Student: An arginine in one of the target's loops has a glutamate, a lysine and a tyrosine of the binder around it. The target is the HTH luxR-type domain-containing protein from Pantoea cypripedii: MNIYLVSDDYYFSYGMKSKFLADNQKFFIQKWKNYTPEFTQTHLRHGDIILLDSSTQSFIEKSISHPIISCKVNVLILYTPYKHLSPIFKAYAKAPRNLSFTNLGMLIHSMKSSPRTLKYCPGHLTATECIIIRRLYEQASHAQISEELAISIKTVSTHKINALRKLGVRNFNQLYFHN

The starting minibinder is: SEKIQEAVLTFMAYAGFGNEEIYKKFDELIKENKIDEIIELLKESFEIAKKEGVDPEELKEELKEAIKKLKELQ

Here is the predicted structure of the unmutated complex.
């Protein structure tokens, strides 16, 4: 069983890695740019633990643009205290990013011993839906996206609405997790 | 005491509600072995998480499991 930390925070990542190496755990660091559909298909096995560092802008963008979610792996989102997480992560296990290493280790052990696979199947976003949500998150207009994808503005809006429904949110602003 | 702490941490991970203050309150109650008060704080945390949009069906099962484990330790 492997533990993967997805984070762009160098000091956080290596501090965590050094703690887990002391406990003889297989612990791997991935930058968000390397957390791809190919990685999830080829490296993640049933029962693996994925720690997602939500402290960077890349977290929400990458979480929307390709499925991080697998019914076969245990996902733990590490959040910054007092910051609002997007409702699209409501079904995931979460812990404060500054949780003590002792408590984090106990939590990870509990997840390994009694895997509670979340039946989170909001409907997979289509490739077009992922592109549209990502471009909207990057503040592109519907007209820009319509031109880029060679589809009507009405079709862009339809894909957006379908994507938001699959993500379990009522409007696009609910994808943000900052003030 | 480790088993109490594990049960609380597991539930709080799925509640997704929490900051340093709520975790400190649990730690104090665990240190004093106040299981009934821990159960009440878990129920309070469940209601807050529901208001924050956490899926109540899945969280309800986590609450039941946590309470069951805590009552076995009394």

How do they meet?

Tutor: That arginine is R116. It forms a salt bridge with the binder's E62 and touches Y14. The binder's first helix lies along the target's N103, M106, L107 and S110. Residues we number above 74 are the target's, and the rest are the binder's. All the structures and binding outcomes here are computed predictions, not measurements.

Student: What happens with T10Q, A13Y, E58W and E65Q?

Tutor: This mutant ranks lower than the start. It has no reliable pose, so its contacts are unknown. Originally, T10 hydrogen-bonds to S110, while A13 rests on L107 and makes a backbone hydrogen bond with K94. Tyrosine may crowd that close approach, but any of the substitutions could contribute.

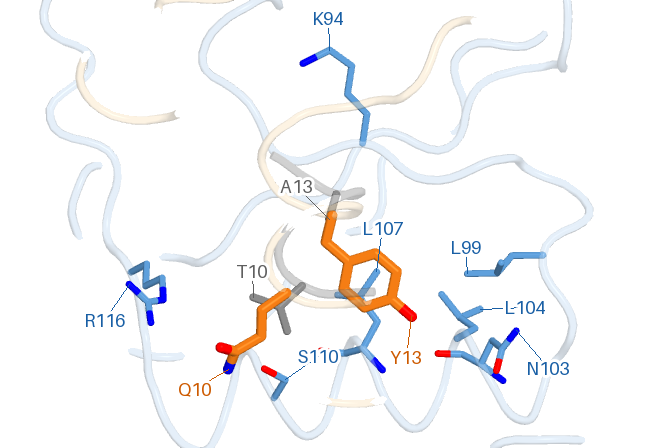
A13Y and T10Q near K94, L107 and S110, with old side chains gray, new ones orange and target residues blue. Only one of the repeated predictions is pictured each time, with dashes for its possible hydrogen bonds; the text counts only contacts that most of the models share.

Student: And E6W, A13Y, E20Q and V54L?

Tutor: Computed binding goes down, again without a dependable pose. E6's contact with S110 and E20's hydrogen bond to N98 are at stake. A13Y recurs, which makes it a suspect without isolating it.

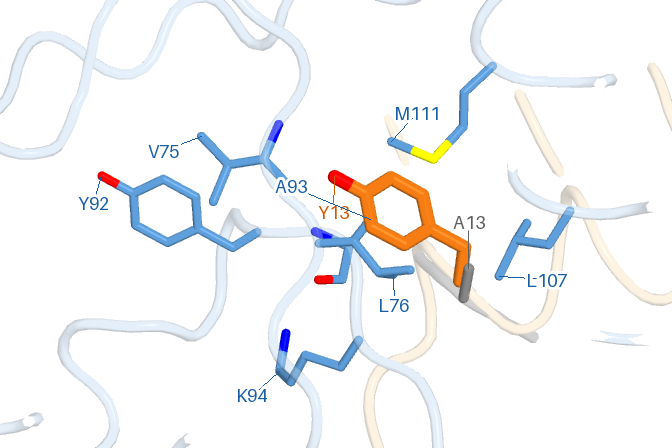
A13Y beside A93, K94 and L107.

Student: What about T10A with N19K?

Tutor: Predicted binding is weaker, and the placement is uncertain. Alanine lacks the hydroxyl that T10 offers S110, and lysine puts a positive charge where N19 touches Y82. Either could matter.

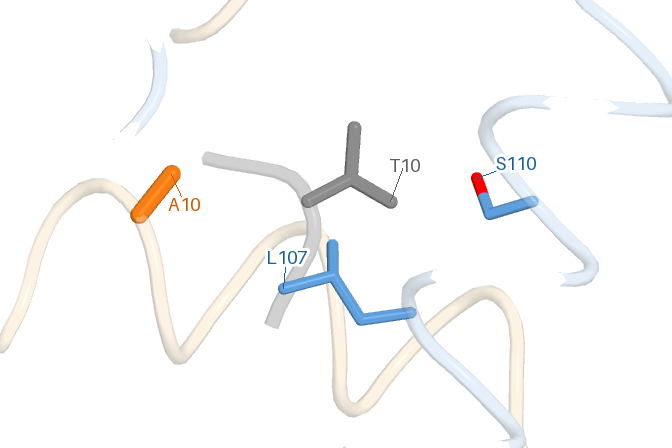
T10A near L107 and S110.

Student: How do F17M and E20I fare?

Tutor: They are expected to enhance affinity, and this becomes the best design so far. I20 trades a hydrogen bond to N98 for packing against P96, N98 and L99, a plausible home for a nonpolar side chain. M17, like F17, only grazes the target. Elsewhere, D27 gains a hydrogen bond to N103.

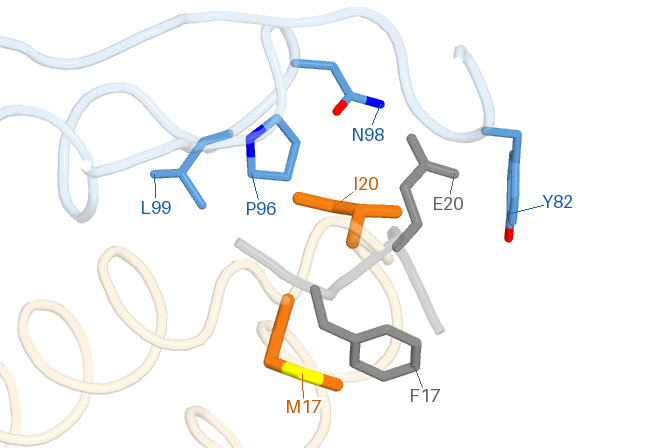
E20I and F17M with Y82, P96, N98 and L99.

Student: From there, what do Q5L, L9Y, G16F and I20E do?

Tutor: The mutant ranks far lower, with no trustworthy pose. Leucine cannot keep Q5's hydrogen bond to N103, L9 grows beside N103 and L107, and I20's nonpolar surface is removed. Phenylalanine also adds a ring where glycine sits near Y79 and K94. The blame can't be divided.

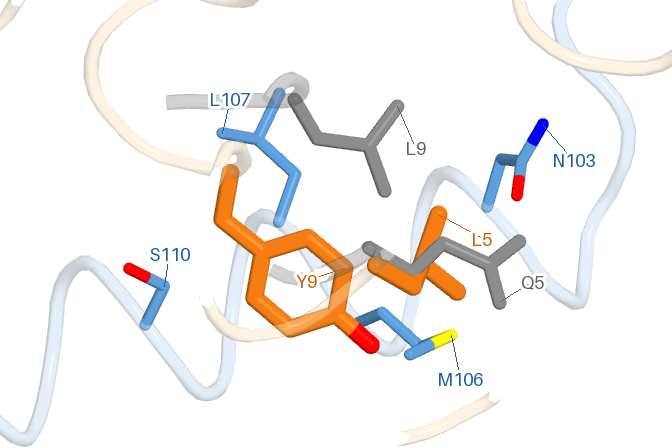
L9Y and Q5L facing N103, M106 and L107.

Student: What of Q5Y with Y14I?

Tutor: Computed binding drops sharply, and no clear pose emerges. Q5's amide, which bonds to N103, is gone, as is the ring that Y14 lays against A93 and R116. Branched isoleucine may be a poor substitute for that flat surface.

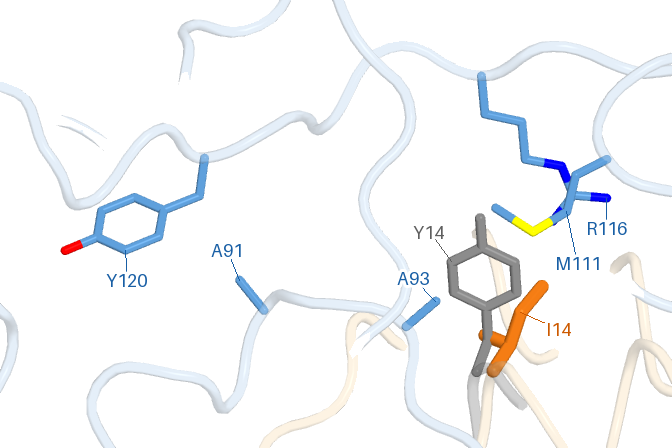
Y14I near A93 and R116.

Student: And A13I with I20M?

Tutor: The pair is predicted to be strongly deleterious, leaving the pose unresolved. Methionine keeps position 20 nonpolar, so I suspect the added bulk at 13, where the backbone must come close to K94.

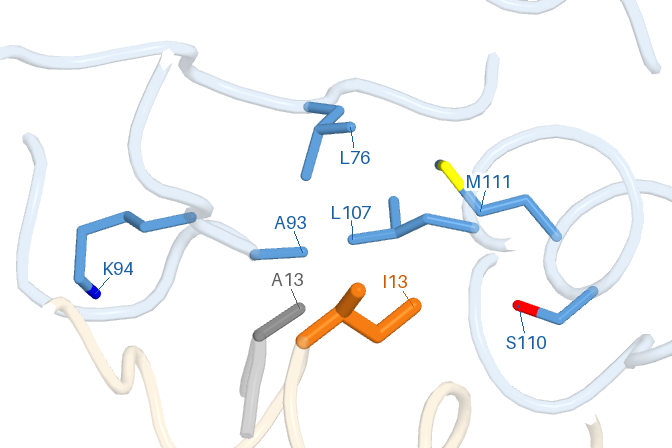
A13I among A93, K94 and L107.

Student: What comes of Y14V and E58D?

Tutor: Predicted binding is weaker. V14 makes no lasting contact, whereas tyrosine reaches A93 and R116. D58 picks up Y120, where E58 only brushes K119, but that apparently doesn't compensate.

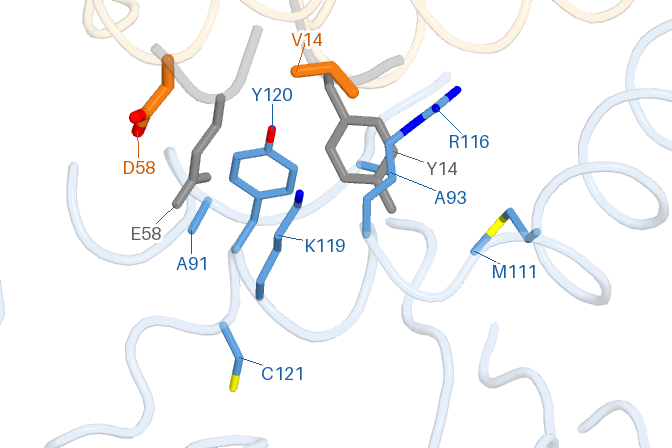
Y14V and E58D with A93, R116, K119 and Y120.

Student: How about T10I, A13E, I20Y and L59V?

Tutor: They are expected to reduce affinity greatly, and the binder has no convincing placement. Isoleucine cannot keep T10's bond to S110, glutamate brings size and charge next to L107, and tyrosine may not fit I20's spot by P96. L59 has no regular target contact to lose.

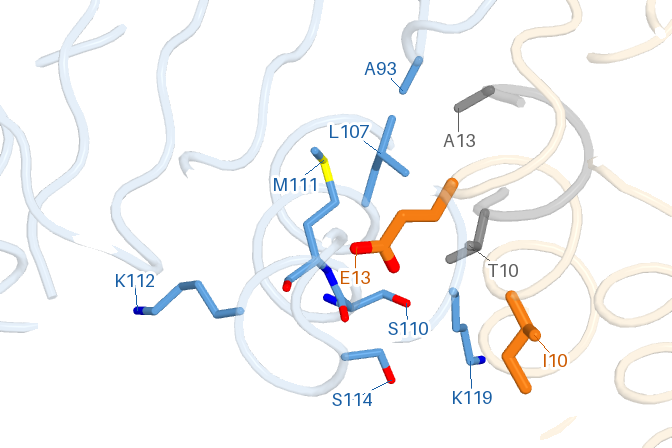
A13E and T10I near A93, L107 and S110.

Student: What about L9Y, A15G, M17F and I20E?

Tutor: The combination is predicted to be about neutral, so the best design so far stays. The pose shifts. Y9 hydrogen-bonds to N103 and adds contact with M106, and F17 meets Y82. Meanwhile, Q5 and T10 lose their hydrogen bonds, and E20 keeps only N98 of isoleucine's partners. Gains and losses seem to cancel. Evidently L9Y and I20E can be tolerated, although both appear in an earlier, much lower-ranked mutant.

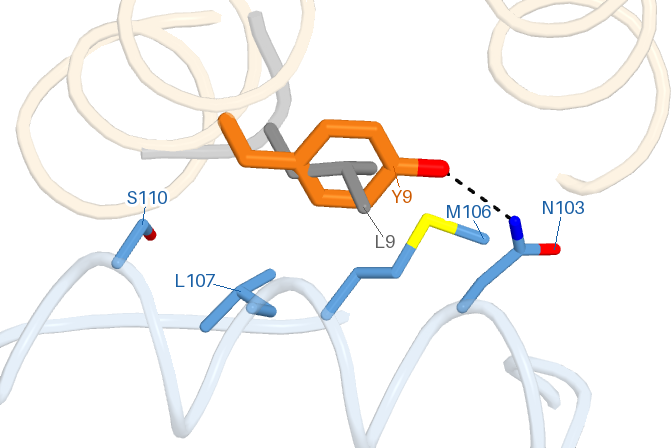
L9Y against N103, M106, L107 and S110.

Student: And A13D with I20Y?

Tutor: This one ranks much lower and lacks a credible pose. Aspartate is short, but its charge would lie by nonpolar L107, where burial is costly. I20Y recurs too, so it remains another possible cause.

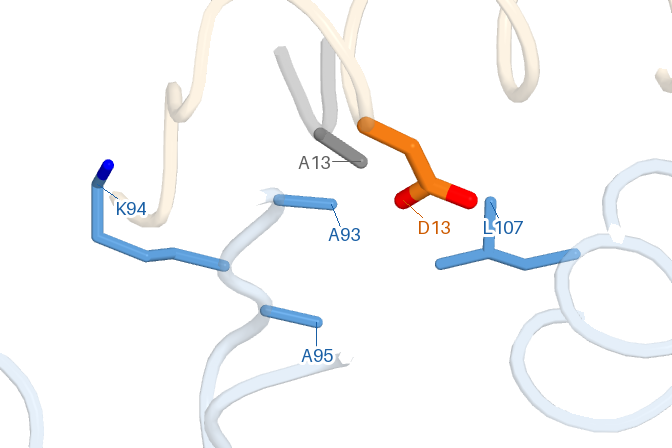
A13D beside K94 and L107.

Student: What do A13S and E58R do?

Tutor: Computed binding goes up, giving a new best design so far. S13 keeps the K94 backbone bond and the L107 contact, and adds a hydrogen bond to R116. Serine seems small enough to fit while offering a hydroxyl. T10 switches its hydrogen bond from S110 to R116, and L9 gains M106. R58 only skims P115 and T117, so serine is the likelier contributor, though it isn't tested alone.

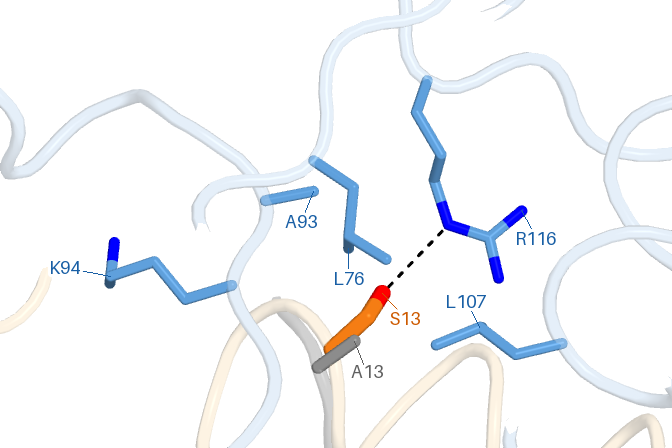
A13S with K94, L107 and R116.

Student: On that design, what about E2M, T10A, M17F and I20E?

Tutor: Predicted binding is stronger, and these are carried forward. The restored F17 lies against Y79, L85 and K94, where M17 touches K94 and bonds to Y79 through its backbone. E20 moves from isoleucine's patch to Y79, P81 and Y82. M2 keeps the M106 contact with a less polar side chain, and A10 bonds to R116 through its backbone, needing no hydroxyl. E6 gains a hydrogen bond to H109, while D27 loses its bond to N103.

T10A and the return to F17 and E20 have appeared in mutants that bring no gain, so their value probably depends on their neighbors.

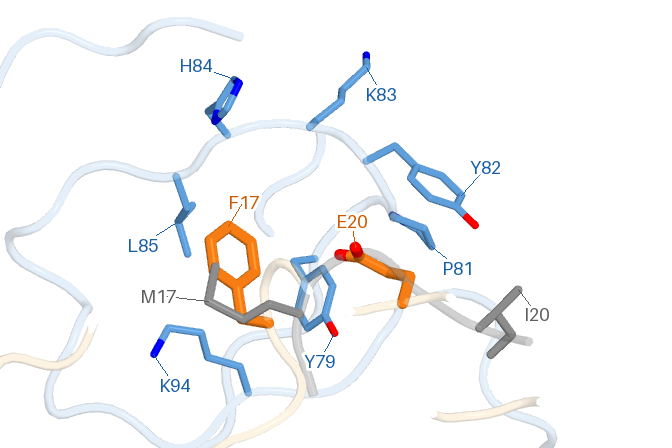
M17F and I20E with Y79, P81, Y82, L85 and K94.

Student: What happens with F11W, F17Y, E52A and E61W?

Tutor: The mutant ranks far lower. Y17 keeps phenylalanine's partners and adds a hydrogen bond to the L85 backbone, while W11 and A52 make no sustained contact. However, W61 gives up E61's salt bridge with K119 and presses on R116, which loses its contacts with A10, S13 and Y14. Disturbing that arginine plausibly outweighs the new bond.

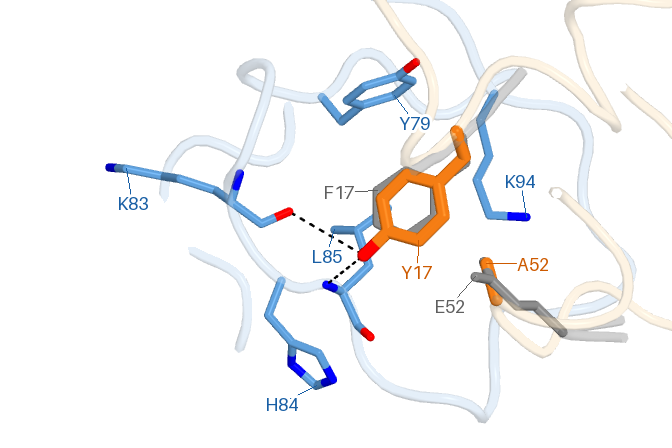
F17Y and E52A, with target residues Y79, L85 and K94.

Student: And Y14F with E62R?

Tutor: They are expected to reduce affinity substantially, and no pose can be trusted. Arginine replaces E62's salt bridge partner for R116 with a like charge, which probably repels it. Phenylalanine keeps the ring that Y14 sets against Y92, A93 and R116, though the missing hydroxyl could also matter.

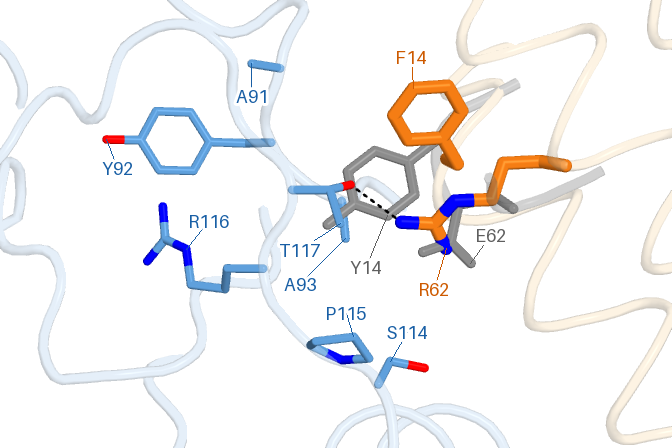
Y14F and E62R around Y92, A93 and R116.

Student: Which design is best overall?

Tutor: The one that differs from the start by E2M, T10A, A13S and E58R. It ranks far higher than the start, and its interface is predicted with confidence: SMKIQEAVLAFMSYAGFGNEEIYKKFDELIKENKIDEIIELLKESFEIAKKEGVDPERLKEELKEAIKKLKELQ

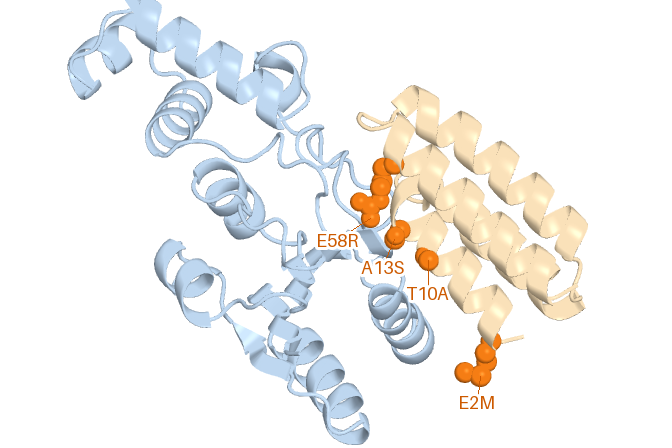
The final complex, with the target pale blue, the binder pale orange and side chains that differ from the start as orange spheres.

Student: So what does this target want?

Tutor: The predictions favor surrounding R116 with a backbone hydrogen bond from position 10, a small hydroxyl at 13, tyrosine at 14 and glutamate at 62, with E61 pairing with K119 nearby. Position 13 also holds the K94 backbone bond. Along the first helix, nonpolar M2 and L9 join Q5 and E6 in covering M106. Phenylalanine at 17 suits Y79, L85 and K94, while 20 accepts isoleucine or glutamate, depending on the setting. R58 bonds to the backbone at P115 and T117, despite its like charge near R116.

The predictions argue against bulky or acidic residues at 13, losing the ring at 14, and replacing the glutamates at 61 and 62. Because the substitutions come in groups, each preference is an inference.